# Reading a nanobody's interface with glycine cleavage system protein H

On glycine cleavage system protein H from Lactobacillaceae, the nanobody studied here covers a helical stretch bearing exposed leucine and tyrosine side chains, along with neighbouring strands and loops. Nothing here has been made or tested: structures and binding effects alike are computed.

Target: MINMAGTIDDSRYFWKARATDGNFRIGLSDAAREEFGEISSVTFSTSDKEIRDGHDFLTLESPNTVSDTTVLHSPESGEVVRFHTELLYQPDLINSADRNKNWIVEVY

Starting nanobody: QVQLQESGGGLVQPGGSLRLSCAASGSISSFNAVGWYRQPPGKQREWVATILNSGEIIYADSVKGRFAISRDNAKNTVYLQMNDLKPEDTAVYYCNAVKGLRRSWGQGTQVTVSS

Predicted starting complex, target first:
Amino acid sequence: MINMAGTIDDSRYFWKARATDGNFRIGLSDAAREEFGEISSVTFSTSDKEIRDGHDFLTLESPNTVSDTTVLHSPESGEVVRFHTELLYQPDLINSADRNKNWIVEVY
Amino acid sequence: QVQLQESGGGLVQPGGSLRLSCAASGSISSFNAVGWYRQPPGKQREWVATILNSGEIIYADSVKGRFAISRDNAKNTVYLQMNDLKPEDTAVYYCNAVKGLRRSWGQGTQVTVSS
């Protein structure tokens, strides 16, 4: 987890795509689901106004990690349009392969 | 700060029933969602059920048809009726409330299903 730059690159765990409103969505990739298995909770570990490349972004609870809890770091910097707050109370959404369900944040 | 207090856990035989309660120190109508999670022995915590402010209810597949979540806004209480209990339902059950990006947890109540 430690690197010489002090920055952790978790970008492989996320996808990015243009949303229908012209903004961009970031969501959980197939690689993340394969690595972490069934995620039982999602908590946002960032400010409610912006994400910052390499900074804390999500905390996941999952059985397939060395620890039951994993902190993932943002794959980019950006201004938040909205978070997918349903993930806080309906975690089965993040476990879906459907990008309309497993998205995390929308950014400008 | 809203505090959440679970109650109603205990020891029950397979096939039995229990009703859990989650009492909030403030208005539960102010939350986007209130729900239940559980942590089986030696395993991570897992989601069980959620009731949204709208009244919409969502269940994990493992409990559908056996568990029923409900609420009483006047008493600031959410309930989990658990029927047809199985040994695999043994866990500490936690109440959880969500407002905005934040969540609050209760202290948990132990449910043990054993013959």
């Amino acid at each position: 987890m430690i690197n010489m730059a002090g920055t952790i690159d978790d970008s492989r765990y996320f996808w990015k795509a243009r949303a229908t409103d012209g903004n961009f969505r970031i969501g959980l990739s197939d690689a993340a689901r394969e690595e972490f298995g069934e995620i039982s909770s999602v908590t946002f570990s960032t400010s409610d106004k912006e994400i910052r490349d390499g900074h804390d972004f999500l905390t996941l609870e999952s059985p397939n990690t060395v620890s039951d809890t994993t902190v993932l770091h943002s794959p980019e910097s950006g201004e938040v349009v909205r978070f997918h707050t349903e993930l806080l109370y309906q975690p089965d959404l993040i476990n879906s392969a459907d990008r309309n369900k497993n998205w995390i944040v929308e950014v400008y | 700060q809203v505090q959440l207090q679970e109650s109603g856990g205990g020891l029950v035989q397979p096939g039995g029933s229990l009703r859990l309660s989650c009492a909030a120190s403030g208005s539960i109508s102010s939350f986007n969602a209130v729900g239940w999670y559980r942590q089986p022995p030696g395993k991570q915590r897992e989601w069980v059920a959620t009731i949204l402010n709208s009244g919409e209810i969502i269940y994990a597949d493992s409990v559908k048809g056996r568990f029923a979540i409900s609420r009483d806004n006047a008493k600031n209480t959410v309930y989990l009726q658990m029927n047809d209990l199985k040994p695999e339902d043994t866990a500490v059950y936690y109440c959880n409330a969500v407002k905005g990006l934040r969540r609050s947890w209760g202290q948990g109540t132990q449910v043990t299903v054993s013959s």

Numbering runs sequentially along each chain, without an antibody scheme. Each step swaps nanobody residues in the reference, the best design so far.

## Step 1

Is the Asn96→Ile/Val98→Phe/Arg103→Tyr variant a stronger or weaker binder than the reference?

A far weaker one, by prediction. In the reference's CDR3, Asn96 grazes target Leu88, Val98 rests against target Leu88 and Tyr89, and Arg103 hydrogen-bonds to the target backbone at Val42 and Leu88. The variant has no reliable modelled position, so the responsible swap is unclear.

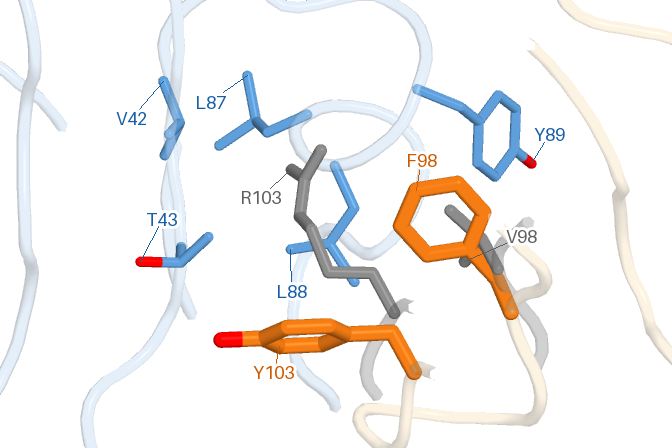
Arg103→Tyr/Val98→Phe near target Val42, Leu88 and Tyr89, with old side chains gray, new ones orange and target residues blue. These views use one predicted model apiece and draw its polar contacts as dashes; the text follows the consensus of the predictions, so the two can differ.

## Step 2

Would Ile58→Thr/Leu101→Val/Arg103→Tyr help or hurt the interaction?

It is predicted to hurt badly. Originally, Ile58 in CDR2 meets target Gln90, and Leu101 in CDR3 lies against target Phe44, Asp48 and Phe83. Both shrink, and again no dependable pose emerges. Tyr103, shared with step 1, is a suspect.

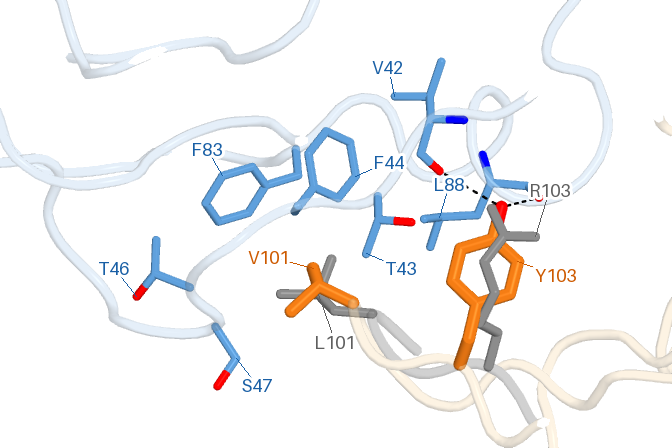
Leu101→Val/Arg103→Tyr near target Val42, Phe44, Phe83 and Leu88.

## Step 3

Gain, loss or no change from Leu52→Gly/Arg103→Lys?

A predicted loss. Lys103 keeps arginine's backbone bonds and adds one to target Ser41. Glycine, however, gives up CDR2 residue 52's contact with target Tyr89, and framework Trp47 loses its bond to that tyrosine's backbone. Loosening the hold there may be the cost.

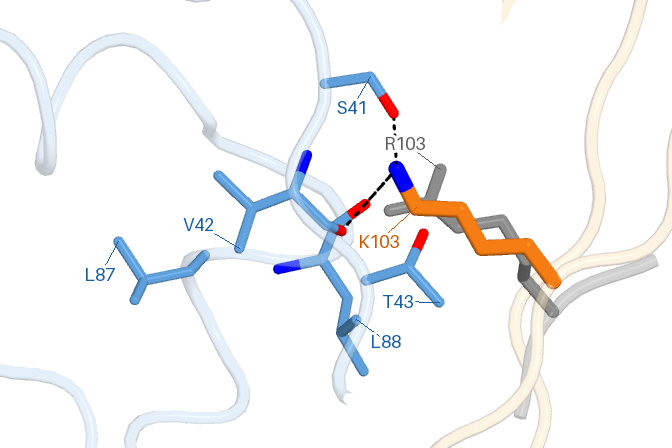
Arg103→Lys near target Ser41, Val42 and Leu88.

## Step 4

Could Asn32→Asp/Glu56→Arg weaken the interaction?

Unlikely; it is predicted to strengthen it, and becomes the reference. Position 32 in CDR1 makes no lasting contact either way. In CDR2, Glu56 makes none, whereas Arg56 just reaches target Glu86. A positive charge replacing a negative one near that acid plausibly helps, though the swaps are not separated.

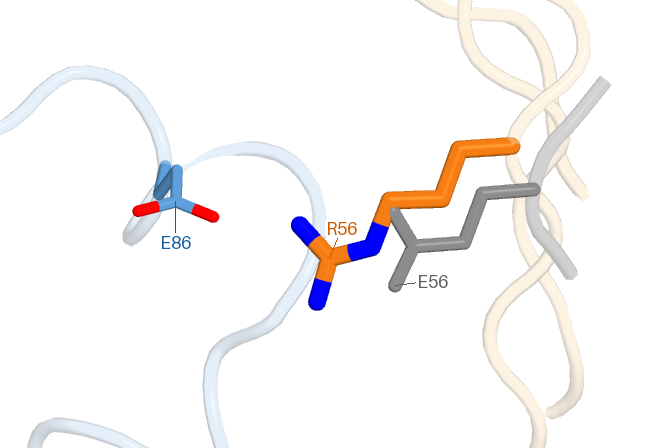
Glu56→Arg near target Glu86.

## Step 5

Is the effect of Leu52→Ile/Ile58→Leu/Val98→Ile on affinity positive, negative or null?

Positive in the prediction, so all three carry forward. Positions 52 and 98 keep their partners, while Leu58 adds target Tyr89 to its Gln90 contact, suggesting a snugger fit around the ring. In the framework, Gln44 gains a backbone bond to target Glu38, and Tyr37 loses its bond to target Leu88.

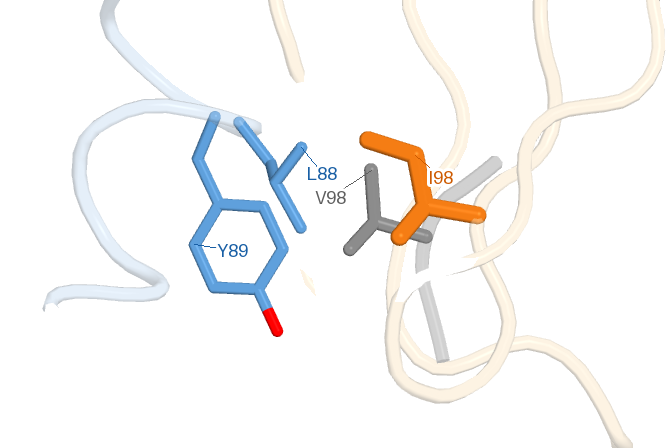
Val98→Ile near target Leu88 and Tyr89.

## Step 6

Is Arg56→Lys/Leu101→Arg deleterious to binding?

Yes, severely, by prediction. The reference's Arg56 now forms a salt bridge with target Glu86, which the shorter lysine loses. Arg101 keeps leucine's partners and adds a salt bridge to target Asp48 and a backbone bond to Thr46. Those may not repay the lost bridge or the placing of a charge against two phenylalanines.

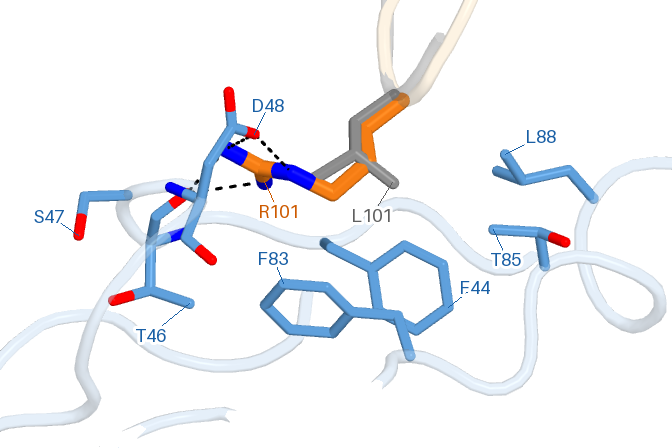
Leu101→Arg near target Phe44, Thr46, Asp48 and Phe83.

## Step 7

Which better describes Arg56→His/Leu101→Trp/Arg103→Tyr: stronger than the reference, or weaker?

Much weaker, as computed. The swaps remove the arginine pairing with target Glu86, enlarge the residue against target Phe44 and Phe83, and replace Arg103, which here also bonds to target Thr43. Without a trustworthy pose, crowding and lost bonds remain guesses.

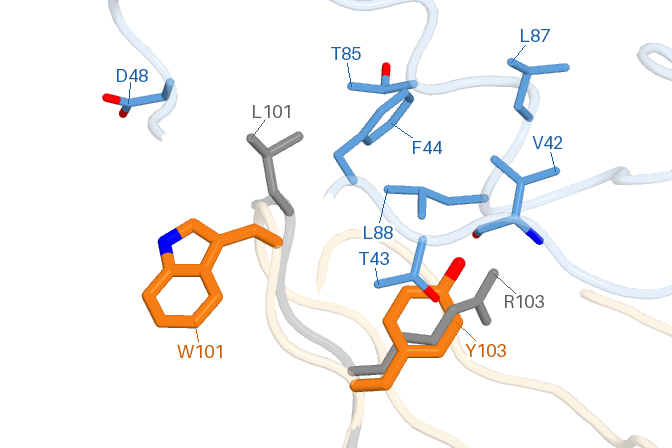
Leu101→Trp/Arg103→Tyr, laid onto the earlier design's pose, near target Val42, Thr43, Phe44 and Leu88.

## Step 8

Would Thr50→Asp/Arg56→Ile/Leu101→Ala help or hurt?

Hurt, by a wide predicted margin. In the reference's CDR2, Thr50 touches target Tyr89 and bonds to its backbone. Aspartate brings charge to that snug spot, Ile56 cannot form a salt bridge, and Ala101 offers little nonpolar surface. Any could matter, as the variant cannot be placed with confidence.

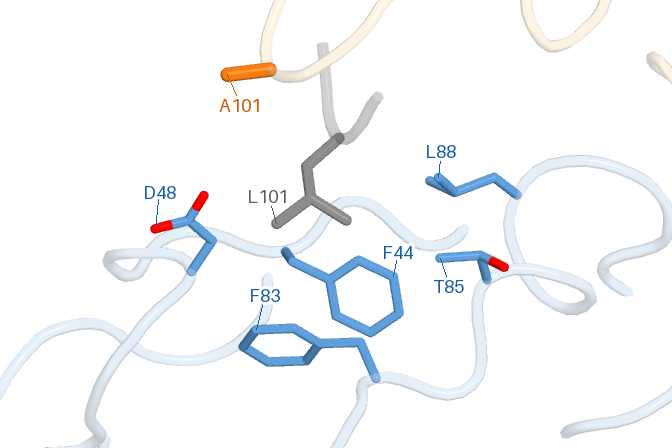
Leu101→Ala, laid onto the earlier design's pose, near target Phe44, Asp48 and Phe83.

## Step 9

Does Ile98→Val/Gly100→Ile/Leu101→Met bring a gain, a loss or no change?

A computed loss. Val98 still meets target Leu88 and Tyr89, and Ile100 in CDR3 only brushes Thr85 and Leu88. Met101 stays on the target's phenylalanines, trading Asp48 for Ser47 and Thr85. These contacts do not explain the decline.

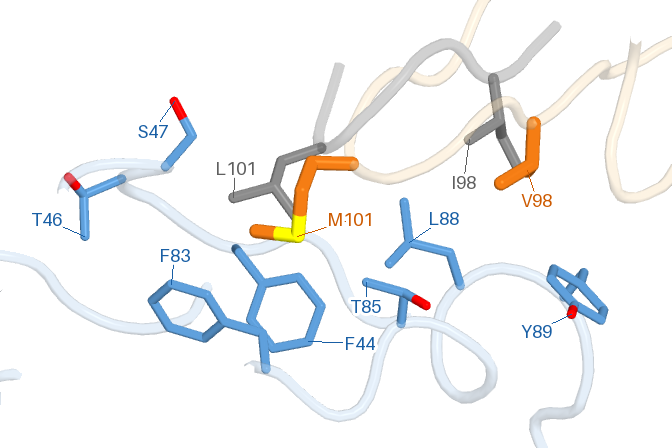
Leu101→Met/Ile98→Val near target Phe44, Phe83, Leu88 and Tyr89.

## Step 10

Could Val34→Met/Ile52→Val/Arg102→Ala weaken binding?

Unlikely; predicted binding stays similar, and the reference stands. Positions 34 in CDR1 and 102 in CDR3 make no lasting target contact before or after, and Val52 still meets target Tyr89. The nanobody's Gln44 and Arg103 shed some contacts without evident cost.

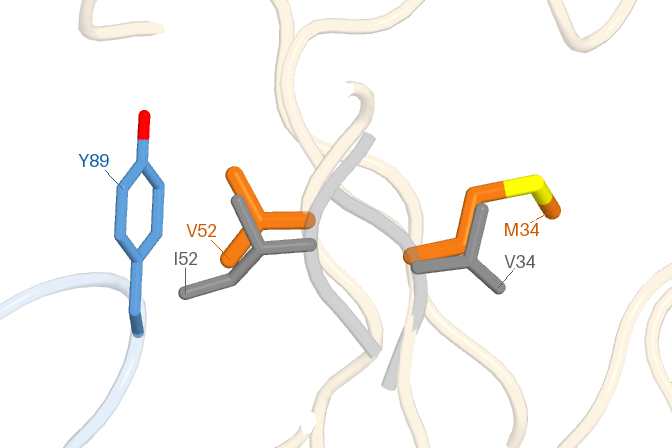
Ile52→Val/Val34→Met, with target Tyr89.

## Step 11

Is the effect of Ile52→Pro/Gly100→Ser/Leu101→Arg positive, negative or null?

Negative, by prediction. Pro52 leaves target Tyr89, Ser100 drops glycine's faint contact with target Leu88, and Arg56 loses its salt bridge. Arg101 again pairs with target Asp48, apparently without compensating. Rigid proline may distort CDR2.

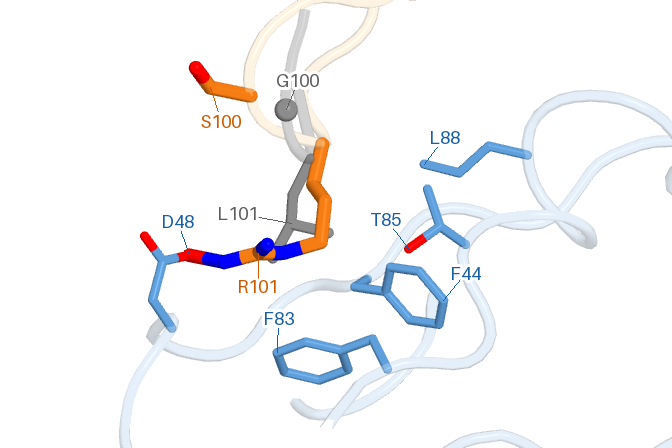
Leu101→Arg/Gly100→Ser near target Phe44, Asp48, Phe83 and Leu88.

## Step 12

Is Asp32→Lys/Ala33→Leu/Leu58→Ile deleterious?

Yes, with a large predicted drop. Lys32 loses a faint contact with target Tyr89, and Ile58 keeps leucine's partners. In CDR1, Leu33 reaches target Leu88 as well as Tyr89, but Ile98 loses Tyr89, Leu101 loses target Phe44, and framework Arg45 loses its bond to target Ser40. Extra bulk at 33 may displace the neighbours.

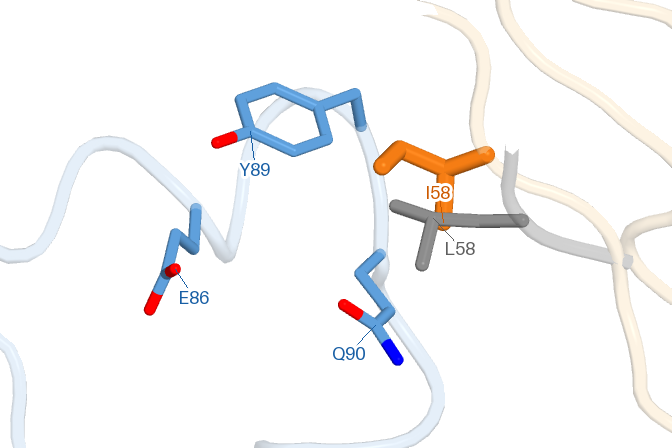
Leu58→Ile near target Glu86, Tyr89 and Gln90.

## Step 13

Is Gly100→Leu/Leu101→Val a stronger or weaker binder than the reference?

Weaker, as modelled. Leu100 only skims target Leu88, as glycine does. Val101 retains the target's phenylalanines and exchanges Asp48 for Ser47. The shorter valine may fit less well, though the contacts leave the cause open.

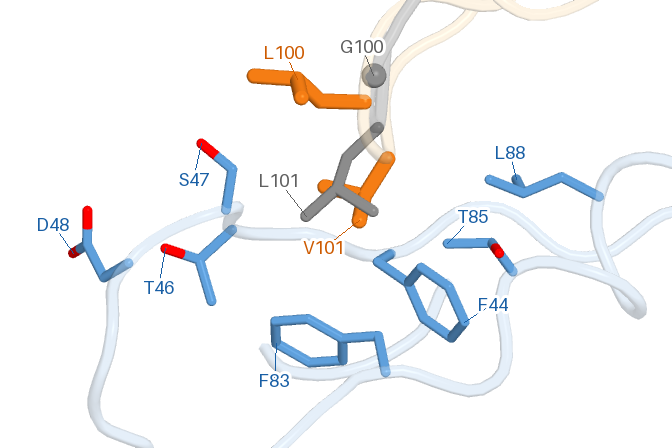
Leu101→Val/Gly100→Leu near target Phe44, Ser47, Phe83 and Leu88.

## Step 14

Would Phe31→Leu/Ile52→Val/Gly100→Asp help or hurt?

It is predicted to help, and becomes the reference. Position 31 in CDR1 stays clear of the target, and Val52 keeps target Tyr89. Position 100 shifts its light touch from target Leu88 to Ser47, while Leu101 gains contact with both. CDR3 may be seated better, but no single swap can be credited.

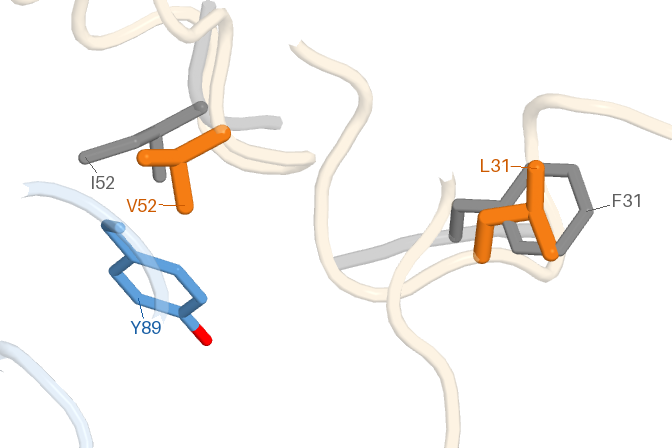
Ile52→Val/Phe31→Leu, with target Tyr89.

## Step 15

Gain, loss or no change from Leu58→Phe/Leu101→Met/Arg103→Met?

A predicted loss. Phe58 keeps target Tyr89 and Gln90, and Met101 trades target Phe83 for Thr85. Met103 still lies against target Thr43 and Leu88 but makes none of arginine's hydrogen bonds, suggesting that nonpolar contact alone is insufficient there.

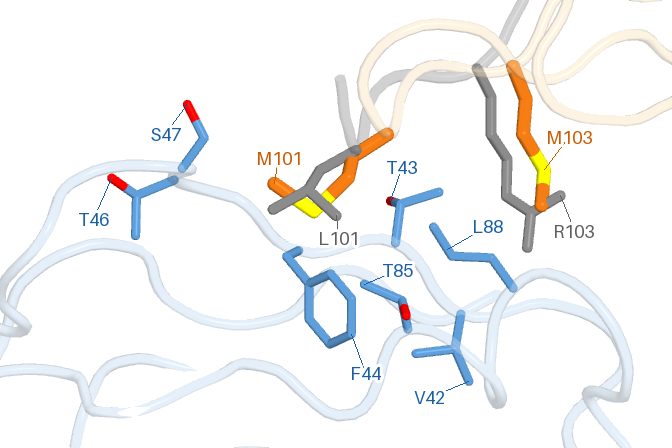
Leu101→Met/Arg103→Met near target Val42, Thr43, Phe44 and Leu88.

## Step 16

Could Leu58→Arg/Arg103→Tyr weaken the interaction?

Yes, the prediction is much weaker. Arg58 forms a salt bridge with target Glu86 and bonds to Gln90, but abandons Tyr89. Tyr103 keeps the backbone bond to target Leu88 and loses those to Val42 and Thr43. The new polar contacts apparently cannot cover these losses.

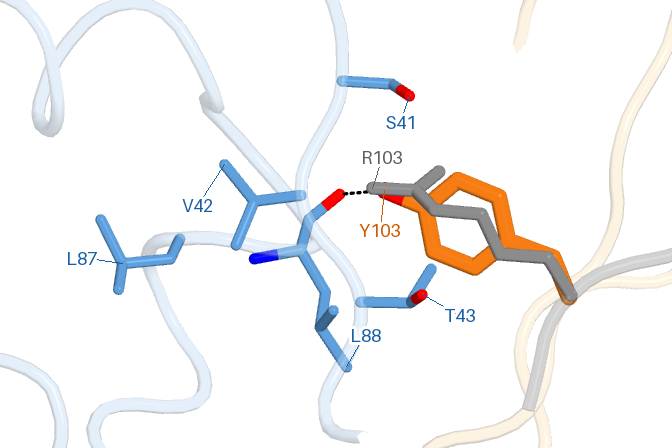
Arg103→Tyr near target Val42, Thr43 and Leu88.

## Step 17

Is the effect of Arg56→His/Arg103→Lys positive, negative or null?

Negative, as computed. His56 loses the bridge to target Glu86. Lys103 bonds to target Ser41 and the Val42 backbone, but no longer to Thr43 or Leu88. Arginine's long reach and branched charged tip may matter at both positions.

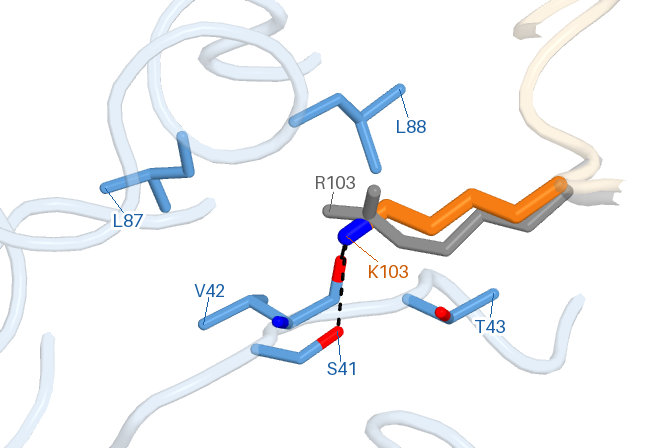
Arg103→Lys near target Ser41, Val42, Thr43 and Leu88.

## Step 18

Is Asp32→Leu/Arg56→Tyr/Leu58→Tyr deleterious?

Yes, strongly so in the prediction. Leu32 settles against target Tyr89, which aspartate only grazes, but Tyr58 and Ile98 both lose that ring. Tyr56 forfeits the bridge to target Glu86. One added contact seems a poor exchange for these.

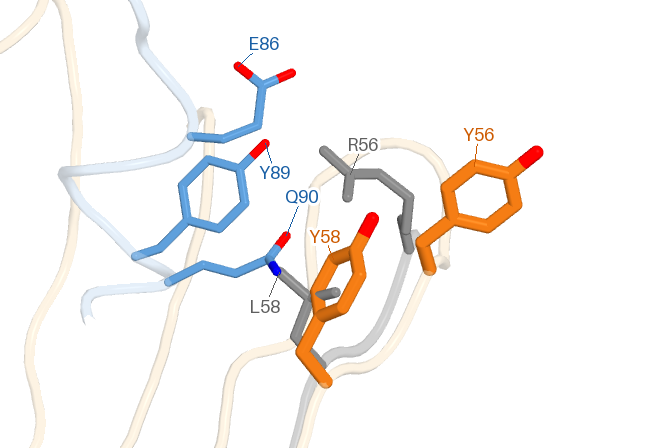
Leu58→Tyr/Arg56→Tyr near target Glu86, Tyr89 and Gln90.

## The resulting design

The best design is that of step 14, carrying Phe31→Leu/Asn32→Asp/Leu52→Val/Glu56→Arg/Ile58→Leu/Val98→Ile/Gly100→Asp. Its interface is confidently modelled, and it is predicted to bind far better than the start.

Final nanobody: QVQLQESGGGLVQPGGSLRLSCAASGSISSLDAVGWYRQPPGKQREWVATIVNSGRILYADSVKGRFAISRDNAKNTVYLQMNDLKPEDTAVYYCNAIKDLRRSWGQGTQVTVSS

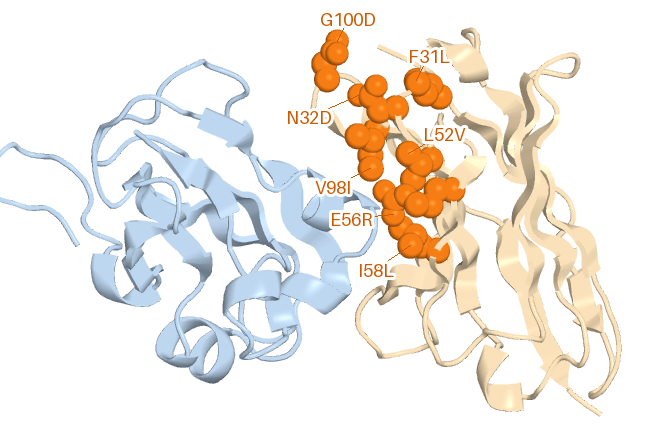
The whole final complex, with the target pale blue, the nanobody pale orange and side chains differing from the start as orange spheres.

## What this target wants from a binder

Around target Leu88 and Tyr89, the predictions favor small to medium, mostly nonpolar side chains: the nanobody's Ala33, Thr50, Val52, Leu58 and Ile98. Isoleucine also serves at 52. Leucine is favored at 101, against target Phe44 and Phe83; every variant replacing it fares worse.

They also favor two arginines: Arg56 to pair with target Glu86, and Arg103 to bond with target Thr43 and the Val42 and Leu88 backbone. The framework contributes too, with Gln44 bonding to target Glu38, Arg45 to Ser40 and Glu61, and Trp47 to the Tyr89 backbone.

The predictions disfavor tyrosine at 103, glycine or proline at 52, extra bulk at 33, and aromatic or charged residues at 58. Because swaps always come in groups, these preferences are inferences, firmest where they recur.